# Substitutions in a minibinder against a Sutterella H-NS-like protein

The target is the DNA-binding protein H-NS-like C-terminal domain-containing protein from Sutterella.

Target sequence: MSIKEKVAQIQSMERELEETRAAAVKEAIAEVQTLINLFNITASDVRFPEPGAKPRAKRSAGPVMYAFGDKTWTGHGRTPNWIKEHEANGGNRSDFLVNKED

Starting binder sequence: SEDEEEIEELLDMAIEIRKQQPQLYIQLMRLLRAMRAARRRSRDGDGEDEDRSFFKIRLIAKIIRTIRRLKREYKKVLKRAKAILKKADKQ

The predicted pose of the binder on its target:
Amino acid sequence: MSIKEKVAQIQSMERELEETRAAAVKEAIAEVQTLINLFNITASDVRFPEPGAKPRAKRSAGPVMYAFGDKTWTGHGRTPNWIKEHEANGGNRSDFLVNKED
Amino acid sequence: SEDEEEIEELLDMAIEIRKQQPQLYIQLMRLLRAMRAARRRSRDGDGEDEDRSFFKIRLIAKIIRTIRRLKREYKKVLKRAKAILKKADKQ
Repeated sequence: MSIKEKVAQIQSMERELEETRAAAVKEAIAEVQTLINLFNITASDVRFPEPGAKPRAKRSAGPVMYAFGDKTWTGHGRTPNWIKEHEANGGNRSDFLVNKED
Repeated sequence: SEDEEEIEELLDMAIEIRKQQPQLYIQLMRLLRAMRAARRRSRDGDGEDEDRSFFKIRLIAKIIRTIRRLKREYKKVLKRAKAILKKADKQ
């Protein structure tokens, strides 16, 4: 079998795989719906990735953007509770920025 | 050439990995359907279903881990084949 023929076979197998995966996803959704109904799970009990969010990277060691005492945050990922509490009390996260321009 | 032989070998590996993945999704669907059927029988008072449900959950987890491993291996094989093709184009 030539390289071109092997590539064509892989492309055909991709289509079959996509169909089979989609069917399995449908079955998984049905099971999830059953568990939601059985345990009265609500939207607040479940966390989903946000639509359009960038793929999750393992790197969490970017430059620090926010600081409050010995607490720091790069600005990426989940907002820390100390920032959430400040904003809930009417504050602004910009109060913690480590780099303020003139 | 040596590069063409390596690409053919990598594509054979990719084909073999891809063959396994639809079969695993089919097994996953069978297990999910079996869990739903077992839940109906539990509503009818059959106490056996709890132990068999734990077994099915563990098997589902194993299948998902296998799917994830095969996806990683497939990506590595294609990345290597692409790297060889790029090298050949520069020469």

Every structure and outcome described here is computed rather than measured.

## Glu4Leu and Leu32Ile

With Glu4Leu and Leu32Ile, predicted binding is unchanged from the template, meaning the best design so far, here the starting binder. Both sites lie in the binder's first helix. Position 4 only grazes target Ile3 either way. Ile32 keeps leucine's packing against target Glu27 and Ala28 but loses Glu31, which pairs with binder Arg36, possibly in compensation. Neither substitution is kept.

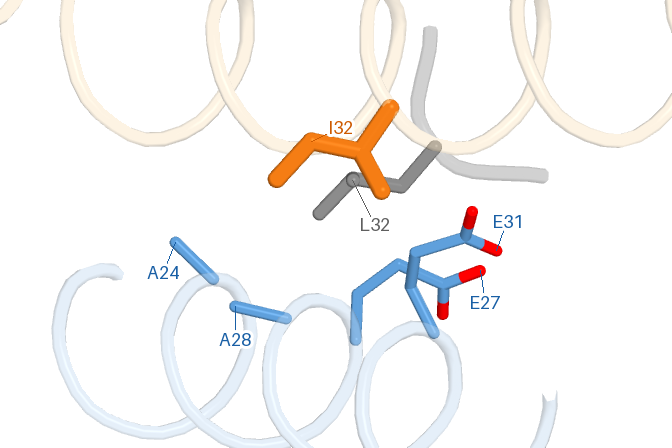
Leu32Ile, with the old side chain gray, the new one orange, and target Ala24, Glu27, Ala28 and Glu31 blue. The close-ups each come from a single predicted structure, whose polar contacts are dashed; the text goes by what most predictions agree on, which may be fewer bonds.

## Glu8Phe

The Glu8Phe candidate scores level with the template, which stays. The first-helix glutamate rests against target Ile3, while the larger ring also covers Ser2 and Lys6. Extra packing at this end of the target brings no evident reward.

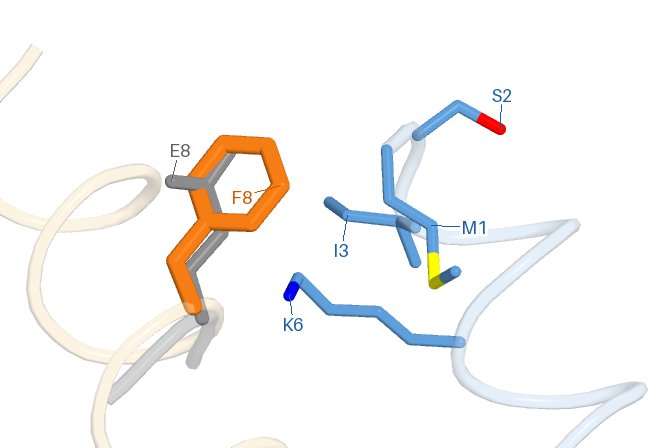
Glu8Phe beside target Met1, Ser2, Ile3 and Lys6.

## Arg18Val

Arg18Val is predicted to boost binding, and this candidate becomes the template. Midway along the first helix, arginine lies against target Met13 and Leu17 and forms a salt bridge with Glu14. Valine retains only Met13, but Tyr74, on the binder's second helix, now packs against target Glu14. A compact hydrophobic residue may suit this largely nonpolar patch while leaving room for the tyrosine.

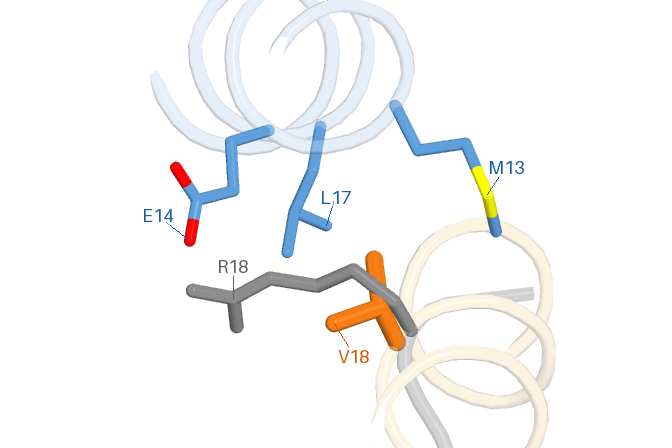
Arg18Val with target Met13, Glu14 and Leu17.

## Leu32Tyr and Glu50Asn

Together, Leu32Tyr and Glu50Asn score far below the template and are discarded. Binder Leu32 contacts target Glu27, Ala28 and Glu31, whereas Glu50, in the binder's second helix, has no stable partner on the target. The candidate cannot be placed reliably, so its contacts offer no explanation, and neither substitution can be blamed individually.

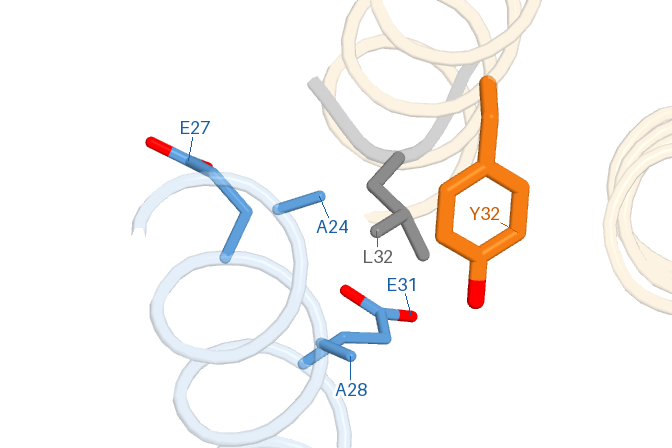
Leu32Tyr laid onto the earlier design's pose, near target Ala24, Glu27, Ala28 and Glu31.

## Val18Tyr

The predicted effect of Val18Tyr is strongly negative, so valine remains. Valine touches only target Met13, while tyrosine adds Ile10, Glu14 and Leu17 and hydrogen-bonds to Glu14. Meanwhile, binder Tyr74 loses target Glu14, and binder Ile7 loses target Ile3. The ring plausibly acts as a wedge, gaining local contacts at the expense of the wider fit.

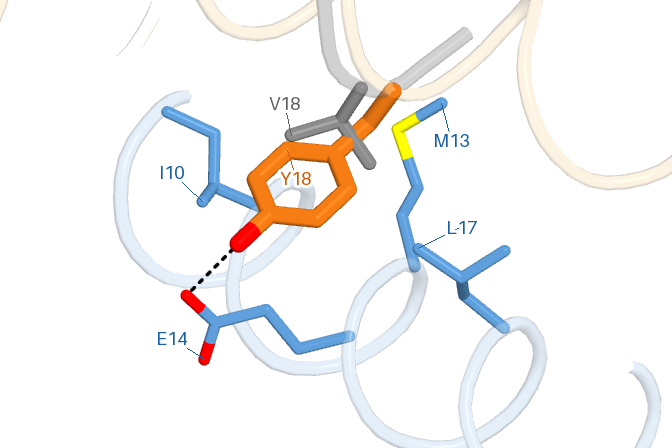
Val18Tyr among target Ile10, Met13, Glu14 and Leu17.

## Ala14Val and Gln21His

Predicted binding is sharply reduced by Ala14Val with Gln21His, and both are dropped. In the template's first helix, Ala14 just brushes target Ile10, and Gln21 leans on target Leu17. Added branching or a rigid ring could disturb that fit, but without a dependable model of the complex the cause stays open.

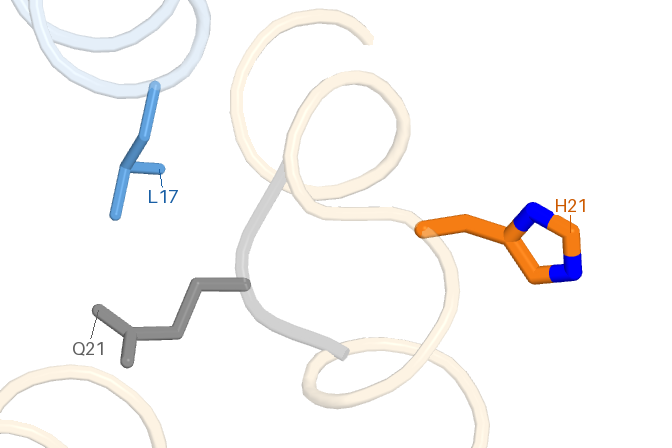
Gln21His superimposed on the earlier design's pose, beside target Leu17.

## Leu78Asn

Leu78Asn is predicted to be very harmful and is not retained. This second-helix leucine makes only marginal contact with target Glu14, and the asparagine candidate has no trustworthy placement. So faint a contact does not explain so large a loss.

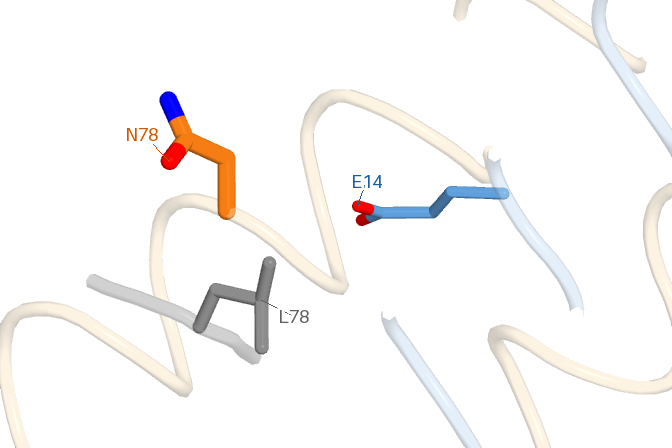
Leu78Asn overlaid on the earlier design's pose, near target Glu14.

## Pro22Lys and Met29Ile

The candidate carrying Pro22Lys and Met29Ile scores above the template and replaces it. Binder Pro22 touches target Leu17; lysine instead lies against Thr20 and forms a salt bridge with Glu16. Binder Ile29 preserves methionine's contacts with target Ala23, Ala24 and Glu27, and binder Val18 gains target Leu17. The charge pair, the removal of proline from the first helix or a less flexible side chain at 29 could each contribute, but their effects are not separated.

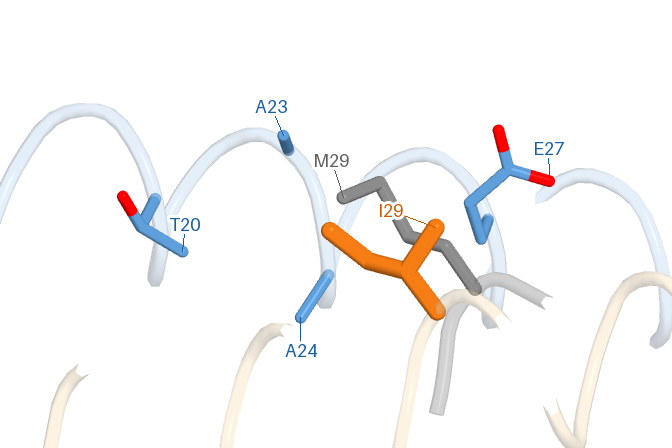
Met29Ile facing target Thr20, Ala23, Ala24 and Glu27.

## Ile29Gly and Tyr74Leu

Ile29Gly with Tyr74Leu is predicted to diminish binding, so the template stands. Glycine gives up isoleucine's packing on target Ala23, Ala24 and Glu27, barely reaching the latter two. Binder Leu74 only skims target Glu14, where tyrosine both packs and hydrogen-bonds. Either loss could matter, as could glycine's tendency to loosen helices.

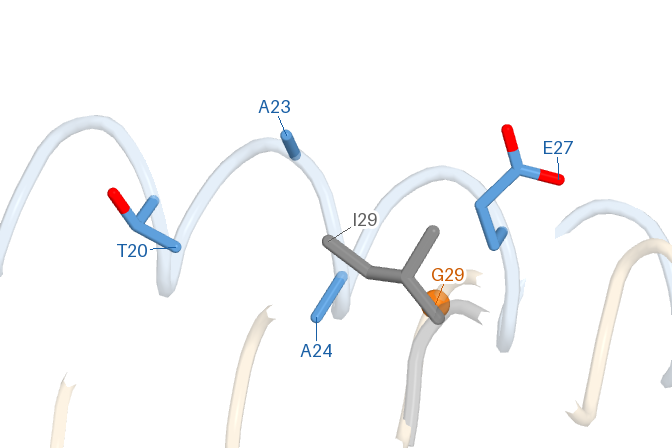
Ile29Gly opposite target Thr20, Ala23, Ala24 and Glu27.

## Gln21Ala and Ile29Gln

Combining Gln21Ala and Ile29Gln has a negative predicted effect, and neither is kept. Binder Ala21 still meets target Leu17, while binder Gln29 keeps target Ala23 and Ala24 but loses Glu27. A polar amide may be a poor partner for the alanine methyl groups, although the shorter side chain at 21 could share responsibility.

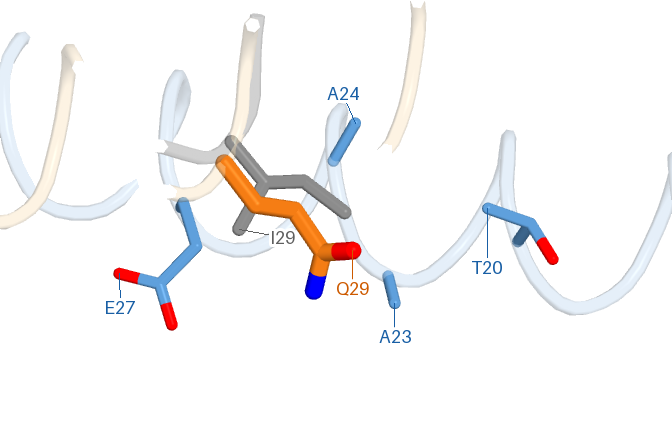
Ile29Gln with target Thr20, Ala23, Ala24 and Glu27.

## Asp12Ser and Val18Ile

Asp12Ser and Val18Ile are predicted to be harmless together, but do not displace the template. Binder position 12 trades a salt bridge with target Lys6 for a hydrogen bond. Isoleucine covers target Met13 and Leu17 just as valine does, though binder Leu11 loses target Val7. The result is consistent with a preference for branched aliphatic residues at 18.

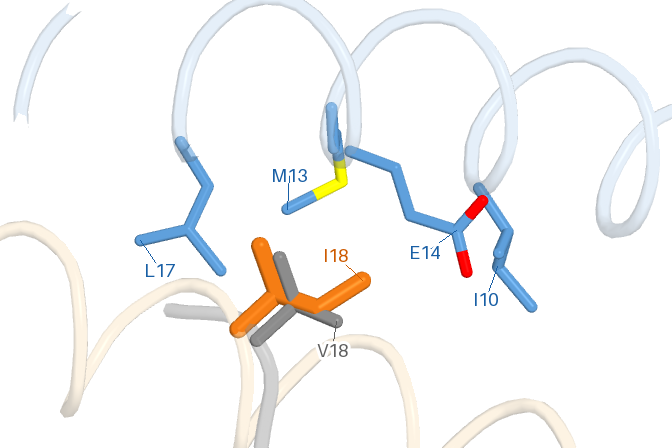
Val18Ile amid target Ile10, Met13, Glu14 and Leu17.

## Lys19Ala and Lys82Asn

Predicted binding is essentially unchanged by Lys19Ala and Lys82Asn, and the template is retained. Trimming binder Lys19 removes most of its packing against target Met13, which suggests that this contact is dispensable. Position 82, in the second helix, has no consistent target contact in either form.

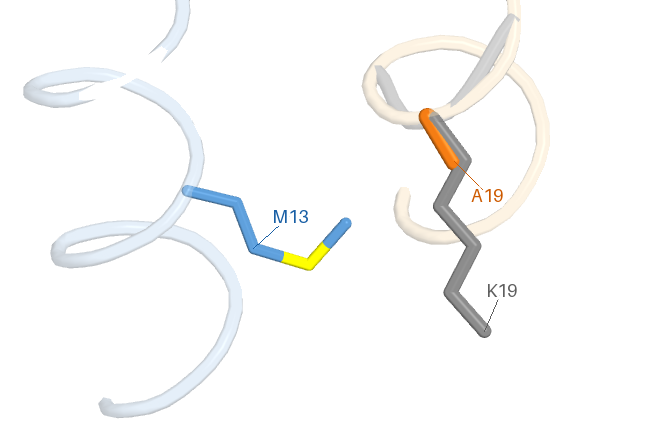
Lys19Ala near target Met13, with the old binder laid onto the new pose.

## Leu28Ile and Leu32Tyr

With Leu28Ile and Leu32Tyr, predicted binding is improved, and both enter the template. Binder position 28, previously without a stable contact, now grazes target Ala24. Leucine at 32 meets target Glu27 and Ala28 in this background; tyrosine extends to Glu31, perhaps because its broad ring can span the glutamates' methylene groups.

The same tyrosine fares very badly alongside Glu50Asn on an earlier template. Its companion substitution or the surrounding sequence therefore appears to matter, and it cannot take sole credit here.

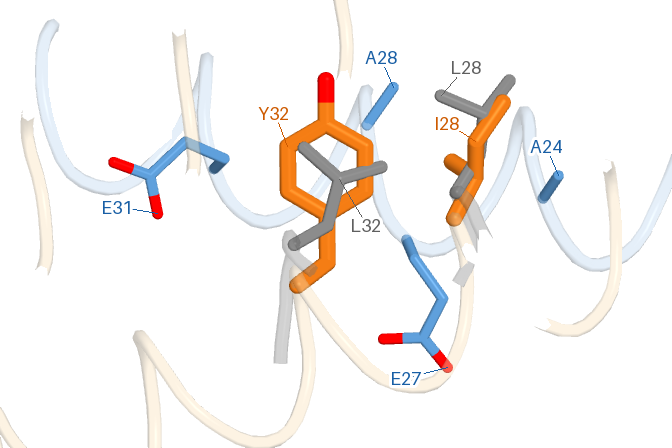
Leu32Tyr and Leu28Ile beside target Ala24, Glu27, Ala28 and Glu31.

## Glu8Ser and Met35Leu

The predicted effect of Glu8Ser with Met35Leu is neutral, and neither is adopted. Serine exchanges packing on target Ile3 for a hydrogen bond to Lys6, and binder Leu11 loses target Val7. Farther along the first helix, Leu35 gives up methionine's glancing contact with target Glu31. These changes seem minor or mutually offsetting.

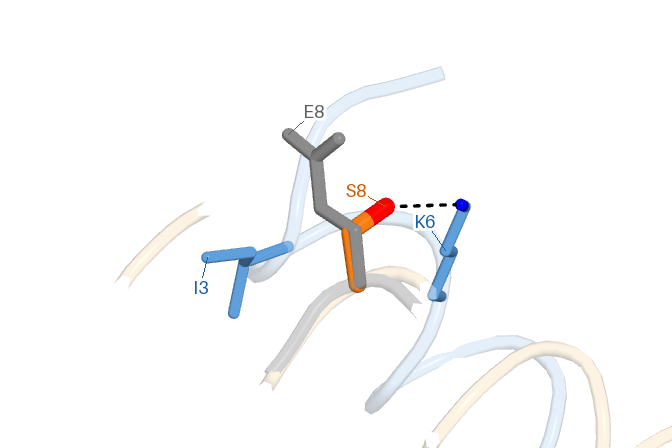
Glu8Ser next to target Ile3 and Lys6.

## Ile15Met and Tyr74Phe

A candidate with Ile15Met and Tyr74Phe scores about the same as the template, which remains. Binder Met15 keeps target Lys6, Ile10 and Met13 and adds Gln9. Lacking the hydroxyl, binder Phe74 loses the hydrogen bond to target Glu14 but packs against that residue and Ile10. Ring packing may be an adequate replacement for the polar bond.

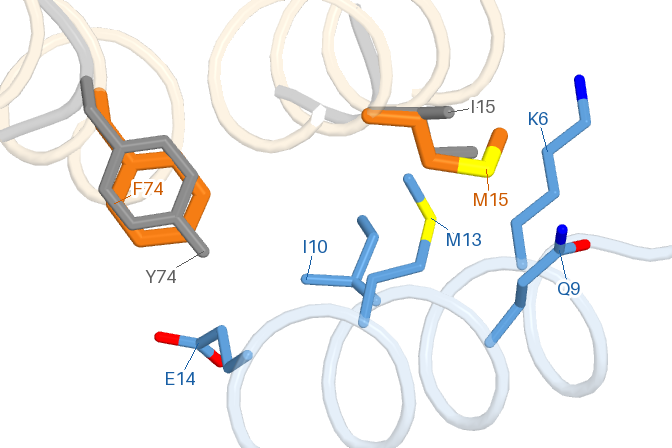
Ile15Met and Tyr74Phe with target Lys6, Gln9, Ile10, Met13 and Glu14.

## Lys19Ala and Arg52Glu

Pairing Lys19Ala with Arg52Glu leaves predicted binding much as it is, so the template stays. Alanine again scarcely reaches target Met13. The charge reversal falls at a second-helix site with no steady target contact before or after, which may be why it is tolerated.

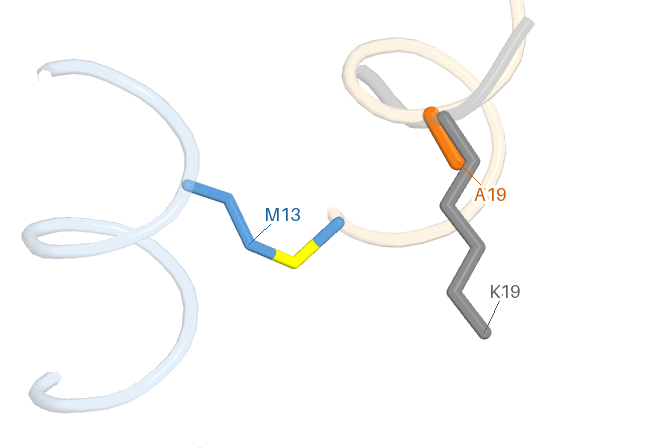
Lys19Ala beside target Met13.

## Glu8Gln and Leu78Asp

Glu8Gln and Leu78Asp are jointly predicted to be harmless, though they are not carried forward. Glutamine maintains contact with target Ile3 and adds packing and a hydrogen bond to Lys6. Binder Asp78 loses leucine's faint touch on target Glu14. Since aspartate is tolerated here, a simple need for hydrophobicity at 78 cannot explain the Leu78Asn result.

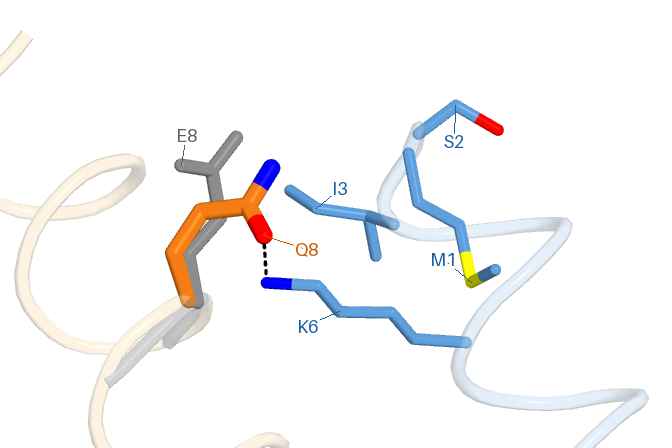
Glu8Gln near target Met1, Ser2, Ile3 and Lys6.

## Lys22Ile and Met35Leu

Lys22Ile with Met35Leu scores on a par with the template and is not adopted. Isoleucine replaces lysine's salt bridge to target Glu16 and contact with Thr20 by packing against Glu16 and Leu17. Binder Ile15 gains target Gln9, while Leu35 again leaves target Glu31. The salt bridge thus seems replaceable, and lysine and isoleucine may share the advantage of suiting a helix better than proline.

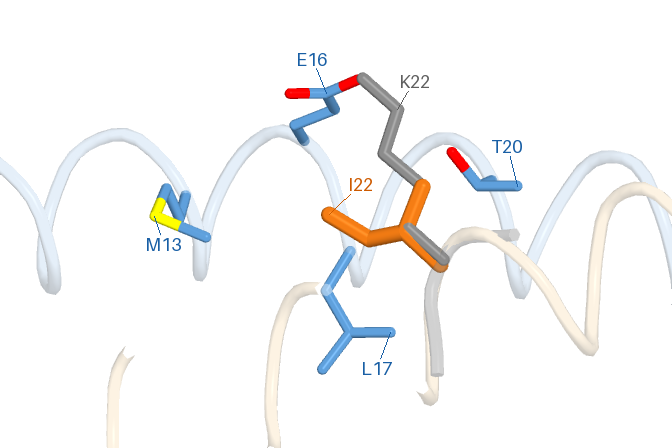
Lys22Ile among target Met13, Glu16, Leu17 and Thr20.

## The design with Arg18Val, Pro22Lys, Leu28Ile, Met29Ile and Leu32Tyr

The best design overall carries these five substitutions. It scores far above the starting binder, and its interface is predicted with confidence.

Final binder sequence: SEDEEEIEELLDMAIEIVKQQKQLYIQIIRLYRAMRAARRRSRDGDGEDEDRSFFKIRLIAKIIRTIRRLKREYKKVLKRAKAILKKADKQ

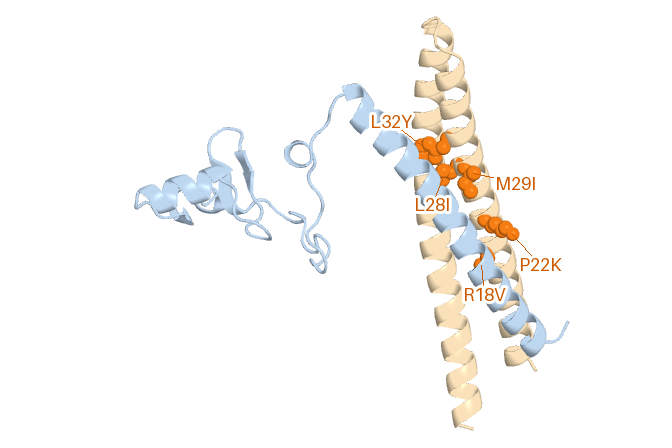
The final complex, with the target pale blue, the binder pale orange, and side chains that differ from the start as orange spheres.

## What the target wants from a binder

The predictions favor a long helix that lays nonpolar side chains along the target's helical surface. Binder Ile7, Leu11 and Ile15 together cover target Ile3, Lys6, Val7, Ile10 and Met13, while binder Tyr25 spans target Leu17, Thr20, Arg21 and Ala24. Salt bridges join binder Asp12 to target Lys6, binder Arg33 and Arg36 to target Glu27, and binder Arg39 to target Glu31. Most of these positions are never varied, so their importance is inferred from the modelled contacts.

The clearest preference is at binder position 18, for valine or isoleucine against target Met13 and Leu17, apparently leaving Glu14 accessible to an aromatic residue at binder position 74. Paired substitutions also favor lysine or isoleucine at 22, isoleucine at 29, and tyrosine at 32 accompanied by isoleucine at 28. Binder positions 8, 19 and 35 tolerate the changes tried.

The predictions disfavor arginine and especially tyrosine at 18, as well as asparagine at 78. Less certainly, they argue against glycine or glutamine at 29, and they strongly disfavor the pairs Ala14Val with Gln21His and Leu32Tyr with Glu50Asn. Overall, they favor side chains that preserve the fit of the whole helix over those that merely touch more of the target.